# Side-chain choices in a minibinder for a cyclin-dependent kinase regulatory subunit

The target was a eukaryotic cyclin-dependent kinase regulatory subunit, a small partner of cell-cycle kinases. Its site combined a β-sheet face with loops rich in acidic residues.

Target sequence: MAANPAAGKDVNHKLEEYIEKIHYSDRYSDDDYEYRHVILPKQLLKMVPKQFFNDDDSGTLRLLAEPEWRGIGITQSLGWEHYEVHAPEPHVLLFRRPKDFVAPPQHTNRPKEAAPRRK

Starting minibinder, 74 residues: SEERERAHARAALKNMKAKLRRRGRAVIRISSTSEPNYRVVRRLRALLRAEGFNFEVRVEGDKIVVILRRPRSR

Co-folded model of the target and the binder:
Amino acid sequence: MAANPAAGKDVNHKLEEYIEKIHYSDRYSDDDYEYRHVILPKQLLKMVPKQFFNDDDSGTLRLLAEPEWRGIGITQSLGWEHYEVHAPEPHVLLFRRPKDFVAPPQHTNRPKEAAPRRK
Amino acid sequence: SEERERAHARAALKNMKAKLRRRGRAVIRISSTSEPNYRVVRRLRALLRAEGFNFEVRVEGDKIVVILRRPRSR
Repeated sequence: MAANPAAGKDVNHKLEEYIEKIHYSDRYSDDDYEYRHVILPKQLLKMVPKQFFNDDDSGTLRLLAEPEWRGIGITQSLGWEHYEVHAPEPHVLLFRRPKDFVAPPQHTNRPKEAAPRRK
Repeated sequence: SEERERAHARAALKNMKAKLRRRGRAVIRISSTSEPNYRVVRRLRALLRAEGFNFEVRVEGDKIVVILRRPRSR
């Protein structure tokens, strides 16, 4: 959930609307990795915390750790890595996962998620 | 959605180019759920041809297989 608990109700409605509009591309693979692209609506990009952006005035996101990109509303299964900045289209995040990825055992009470892939 | 598909294609192409530079060859498997395979293949062949790749594109079941090669050194 990307929502900050301190956010007002009006901001939460807009945020939820934008999160629902995140586009998760079809996957493709090579010998080493599966790949997918996550395409943010531009309105959501405007709500991303400034510390997630490169400080070079390019408008691009730096590489985000898993809690960070989950925090902006991206929902996908374990093992995906934001591995490269896509400078021509800053709202497009490039993800990959090793083809030999094995999910670690869950140590929390939460169910092991096959987190839904939003389209 | 055509804008999203162009963004996706650009990102995929950049990835393919990077792999090809490193290894001299790339094999990429694509599953499309958003449009028919024949349309994806047509667009992909046009893109790869325009970019000057040495390529082959096949449909194998529900997957599109793209094979890229550099020309051999002389």

The binder's first helix lay across target Y28, Y35, H37 and I39, while its first strand paired with the backbone of target R27 and S29. All structures and outcomes here were computed from models of the interface, not measured. Below, target residues are labelled as such, and all others belong to the binder.

## N15→G

N15→G ranked worse than the start. In the first helix, the asparagine had hydrogen-bonded to target Y28 and Y83 and rested against target Y35. The variant could not be placed reliably, perhaps because glycine removes those contacts and favors helices poorly.

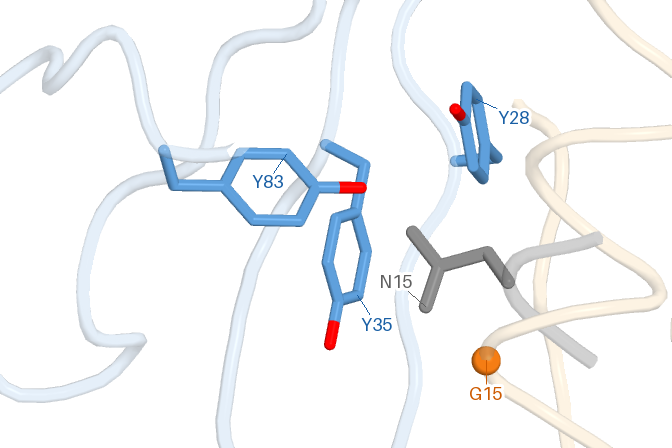
N15→G near target Y28, Y35 and Y83, with the old side chain gray, the new one orange and target residues blue. In every panel, a dashed line is a polar contact in that particular model; some don't hold up in repeat predictions, and the text doesn't count them.

## K14→E

K14→E left predicted binding essentially unchanged and was not kept. This helix position traded a salt bridge to target E84 and a hydrogen bond to target V85 for contact with target H86 and P88, apparently an even exchange.

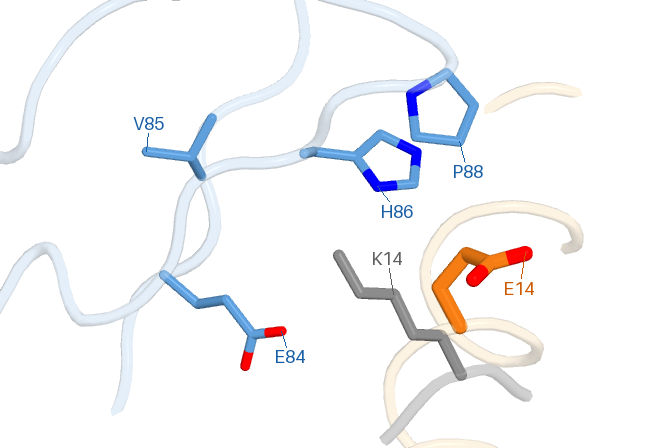
K14→E beside target E84, V85, H86 and P88.

## A11→L

A11→L improved predicted binding, giving the best design so far. Both residues touched target H37, but leucine probably covered more of the sheet. The binder also shifted, bringing M16 against target Y28 and Y35 and breaking the salt bridges of R10 and K14.

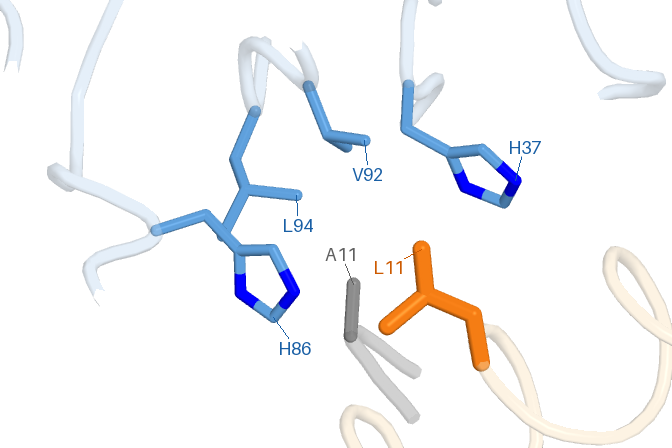
A11→L among target H37, H86, V92 and L94.

## K19→R/I30→A

This pair underperformed the A11→L design in silico. K19, on the helix, had met target Y35, Y83 and E84, while I30, on the strand, only grazed target D26. No dependable arrangement was predicted for the variant, leaving the cause unresolved.

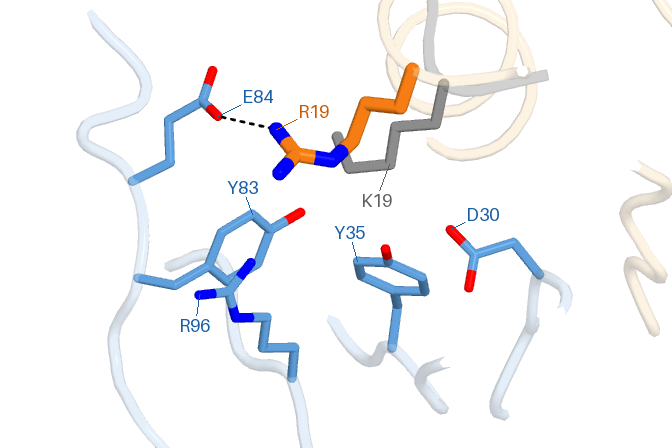
K19→R near target D30, Y35, Y83 and E84.

## V27→F

V27→F ranked far worse. The valine's backbone had hydrogen-bonded to that of target S29, and the variant had no trustworthy placement. A bulky ring may have disturbed the strand pairing.

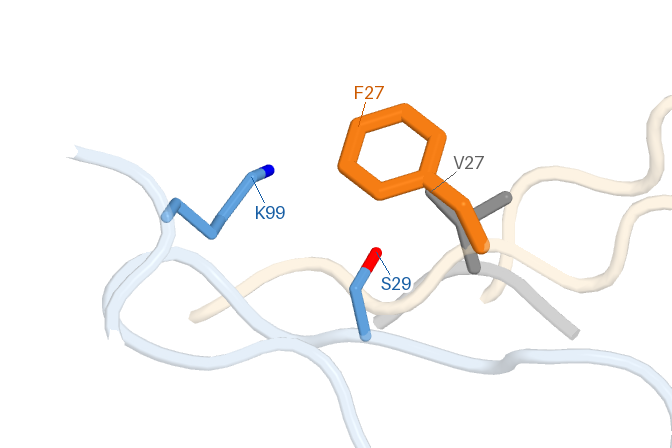
V27→F beside target S29 and K99.

## A12→I/K14→E/P36→R

Together these mutations greatly improved predicted binding, and all were carried forward. I12 offered target Y28 a larger nonpolar surface than alanine had, E14 brushed target H86, and R36, in the second helix, made a new salt bridge to target D26. The binder shifted, restoring the bridge from R10 to target E89. No mutation could be credited alone.

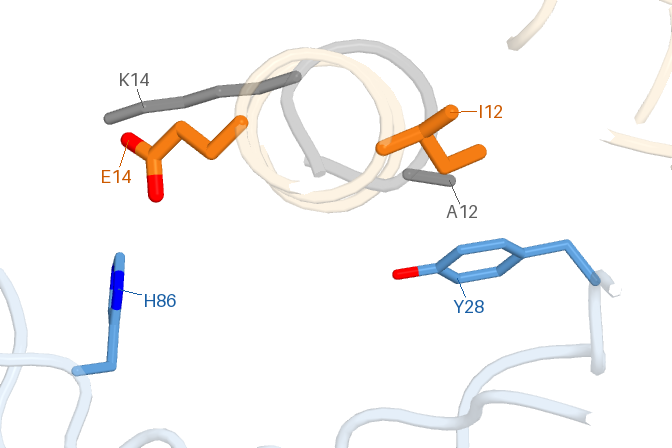
A12→I and K14→E with target Y28 and H86.

## A7→L/R36→A

This variant was far superior by the score and became the best design so far. A7 had made no lasting contact, whereas leucine reached from the helix to target I39 and V92. Covering these nonpolar residues plausibly outweighed losing the bridge from R36 to target D26, although the mutations were not tested separately.

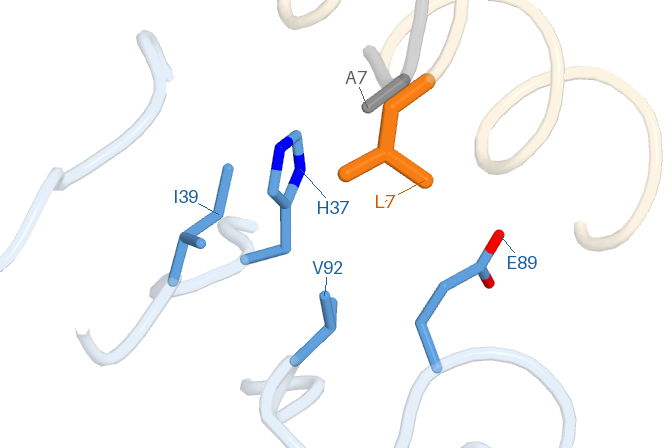
A7→L near target H37, I39, E89 and V92.

## L7→K/R29→D

Predicted binding was reduced by L7→K/R29→D. Lysine kept contact with target I39 and gained a salt bridge to target E89, but left target V92. D29 preserved the strand pairing while losing arginine's bridge to target D31. An acid probably suited that acidic loop poorly.

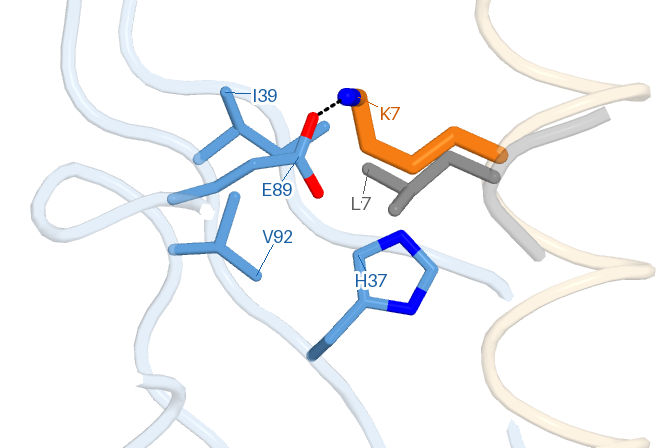
L7→K near target I39, E89 and V92.

## R4→S/L7→I

R4→S/L7→I ranked worse. Near the start of the helix, serine still touched target H23 but lacked arginine's hydrogen bond to it. Isoleucine retained target I39 and V92 and added target E89. Either the lost bond or the altered branching could have mattered.

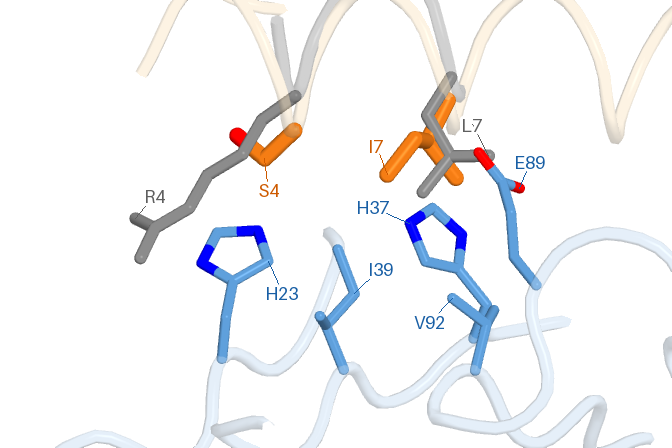
R4→S and L7→I with target H23, I39, E89 and V92.

## H8→E/R23→Q

These helix mutations underperformed in silico. H8 had touched target Y28 and H37, but glutamate kept only the latter, and Q23 lost the salt bridge to target D32. Both made the binder more negative, a likely disadvantage at an acidic site.

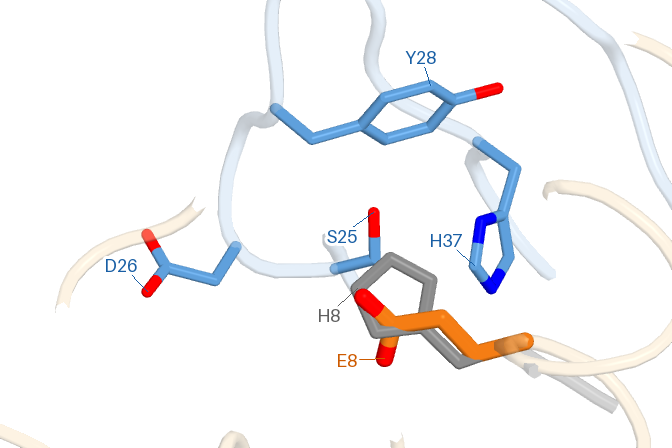
H8→E beside target S25, D26, Y28 and H37.

## H8→Y/V27→K/S31→Y

Predicted binding fell sharply with this combination. Y8 left target Y28 and H37 for target H23, S25 and I39, and L7 lost target V92. On the strand, K27 remained peripheral, while Y31 gained contacts along target R27 to S29. Those additions evidently did not compensate for the other changes.

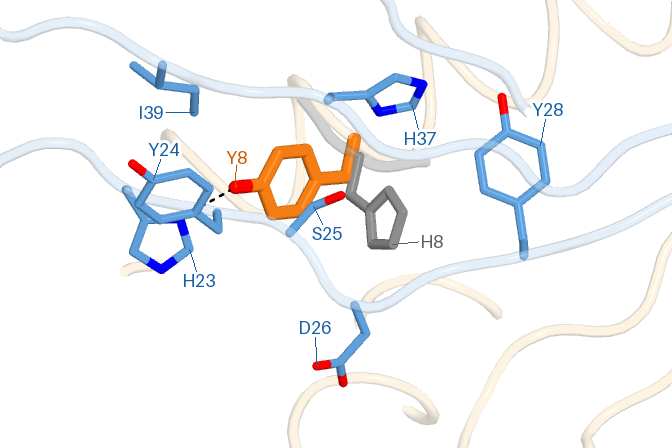
H8→Y among target H23, S25, Y28, H37 and I39.

## R4→S/I12→F/N37→R

The variant was far inferior by the score. S4 lost the hydrogen bond to target H23, and R37, in the second helix, lost that to target D26. F12 still met target Y28, but its bulk may have displaced its neighbors, since H8, L11 and N15 each gave up a contact.

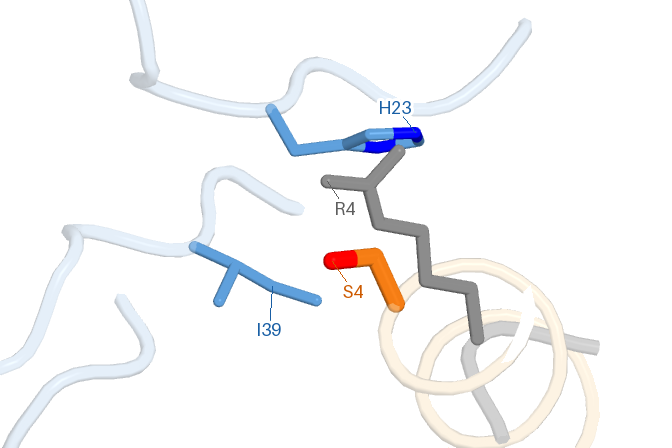
R4→S beside target H23 and I39.

## H8→M/L11→F

H8→M/L11→F ranked worse. Both positions kept their partners, with M8 adding target D26 and F11 adding target V92. However, L7 lost target I39 and V92, suggesting that the new side chains crowded it off that patch.

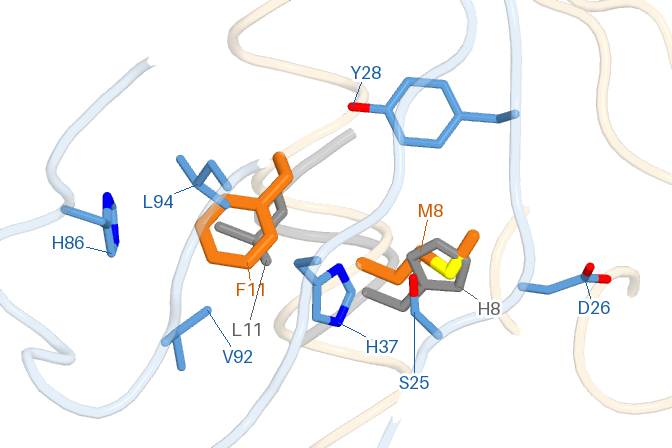
H8→M and L11→F with target Y28, H37, H86, V92 and L94.

## L7→Q/I28→L/N37→T

These mutations greatly reduced predicted binding. Polar Q7 abandoned target I39 and V92 to hydrogen-bond with target E89, plausibly leaving the nonpolar patch uncovered. T37 still bonded to target D26. On the strand, L28 kept target Y28 and added target S29 and D30, but that tyrosine lost its contact with I30 and its hydrogen bond to N15.

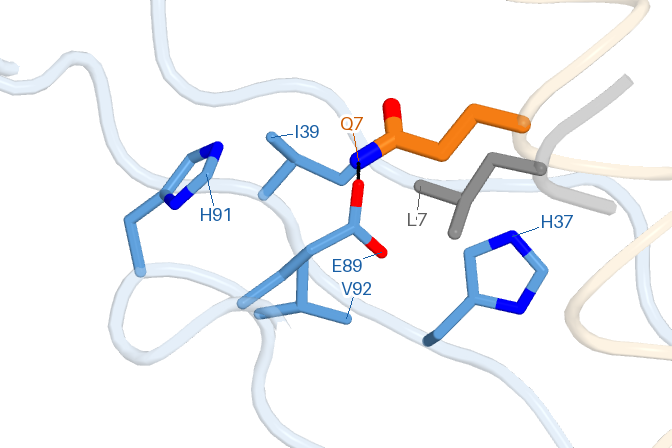
L7→Q near target I39, E89, H91 and V92.

## N15→H/N37→L

N15→H/N37→L ranked far worse. H15 stayed against target Y28 and Y35, and L37 against target D26, but the asparagines' hydrogen bonds to target Y28 and D26 were gone. Mere contact seemed a poor substitute for polar pairing.

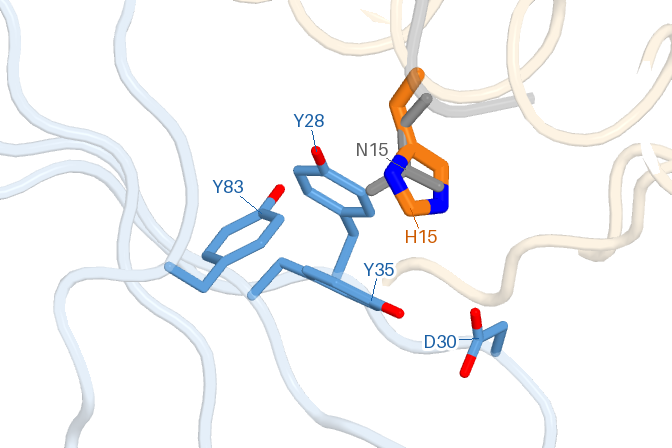
N15→H among target Y28, D30, Y35 and Y83.

## L7→I

On its own, L7→I underperformed in silico. Isoleucine touched target E89 instead of target I39 and V92, and N15 lost its hydrogen bond to target Y28. Because isoleucine had reached the patch in R4→S/L7→I, reach alone was an unlikely explanation. Branching close to the backbone may have suited this helix position less well.

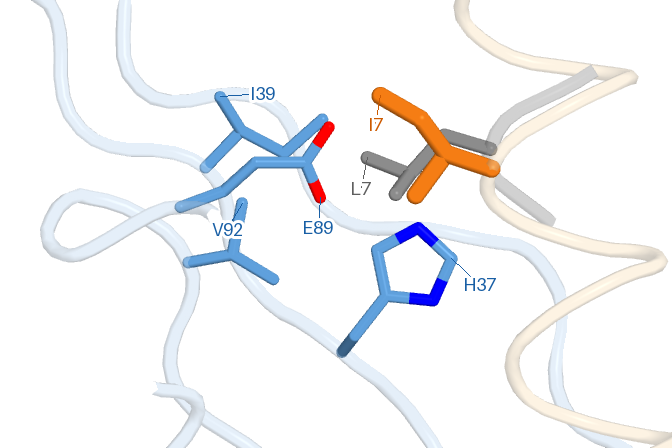
L7→I near target H37, I39, E89 and V92.

## R10→Y/I12→E

This pair was far inferior by the score. It removed the charge that had paired with target E89 and put an acid where isoleucine had leaned on target Y28. Either change could explain why no reliable complex emerged.

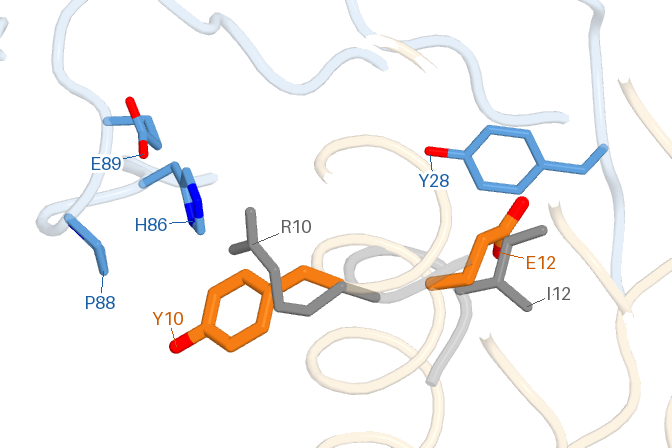
R10→Y and I12→E with target Y28, H86, P88 and E89.

## R10→Y/I12→V/N15→Y

Predicted binding dropped steeply with these helix mutations. Y10 only skimmed target H86 and E89, losing the salt bridge, while V12 stayed on target Y28. Y15 hydrogen-bonded to target D30 instead of target Y28. Its larger ring may have disturbed the acidic loop, as K19 and R23 both lost their bridges to target D32.

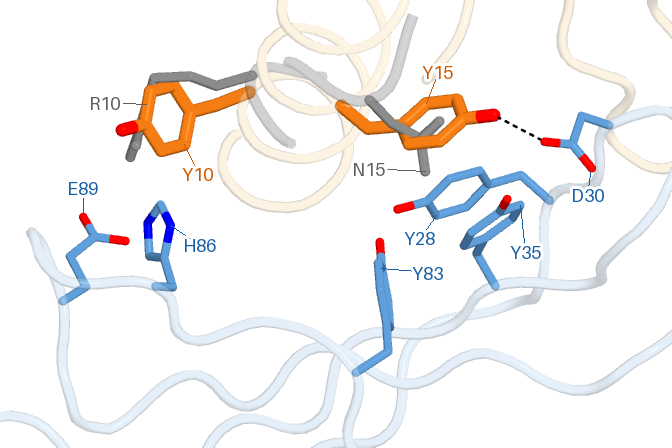
R10→Y and N15→Y with target Y28, D30, Y35, H86 and E89.

## R10→K/N15→E/N37→Q

This variant ranked worse than the best design so far. K10 preserved the bridge to target E89. E15 hydrogen-bonded to target Y83 instead of target Y28 and sat near target E84, where repulsion was likely. Q37 touched target D26 without asparagine's hydrogen bond.

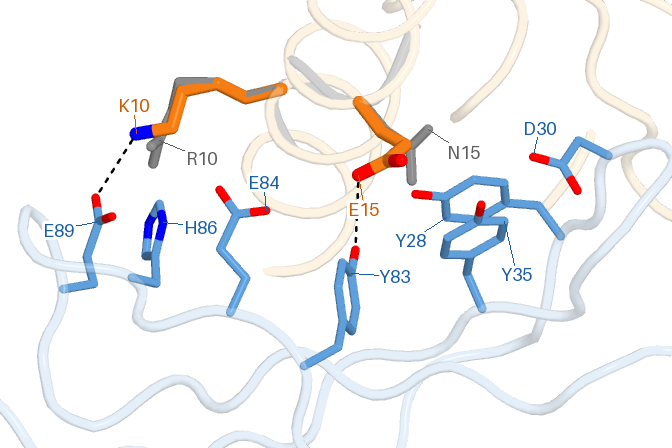
R10→K and N15→E with target Y28, Y83, E84 and E89.

## A7→L/A11→L/A12→I/K14→E/P36→A

The best design overall was the one reached with A7→L/R36→A. It carried these five mutations, ranked far better than the start and had a confidently predicted interface.

Final sequence: SEERERLHARLILENMKAKLRRRGRAVIRISSTSEANYRVVRRLRALLRAEGFNFEVRVEGDKIVVILRRPRSR

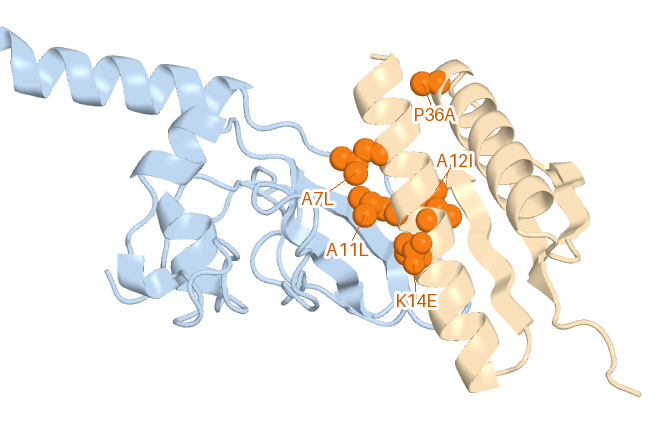
The final complex, with the target pale blue, the binder pale orange and side chains that differ from the start as orange spheres.

## What this target wants from a binder

The predictions favored a helix with an aliphatic center: L7 on target I39 and V92, L11 on target H37, H86 and L94, and I12 on target Y28. Binder H8, I28 and I30 also gathered around that tyrosine. Single mutations supported leucine over alanine at position 11 and over isoleucine at position 7, while most other preferences were inferred from combinations.

Around this center, the models favored hydrogen bonds from R4, N15 and N37 to target H23, Y28 and D26, respectively. They also favored positive side chains facing the acidic loops: R10 at target E89, and K19, R23 and R29 along target D30 to D32, with the backbone of R29 paired to target S29.

The predictions argued against polar residues at binder position 7, acids at 8, 12, 15 or 29, aromatic rings at 10, 11, 12 or 27, and replacement of H8, N15 or N37. Larger side chains often added contacts of their own while their neighbors lost some, so the favored residues were those that fitted together.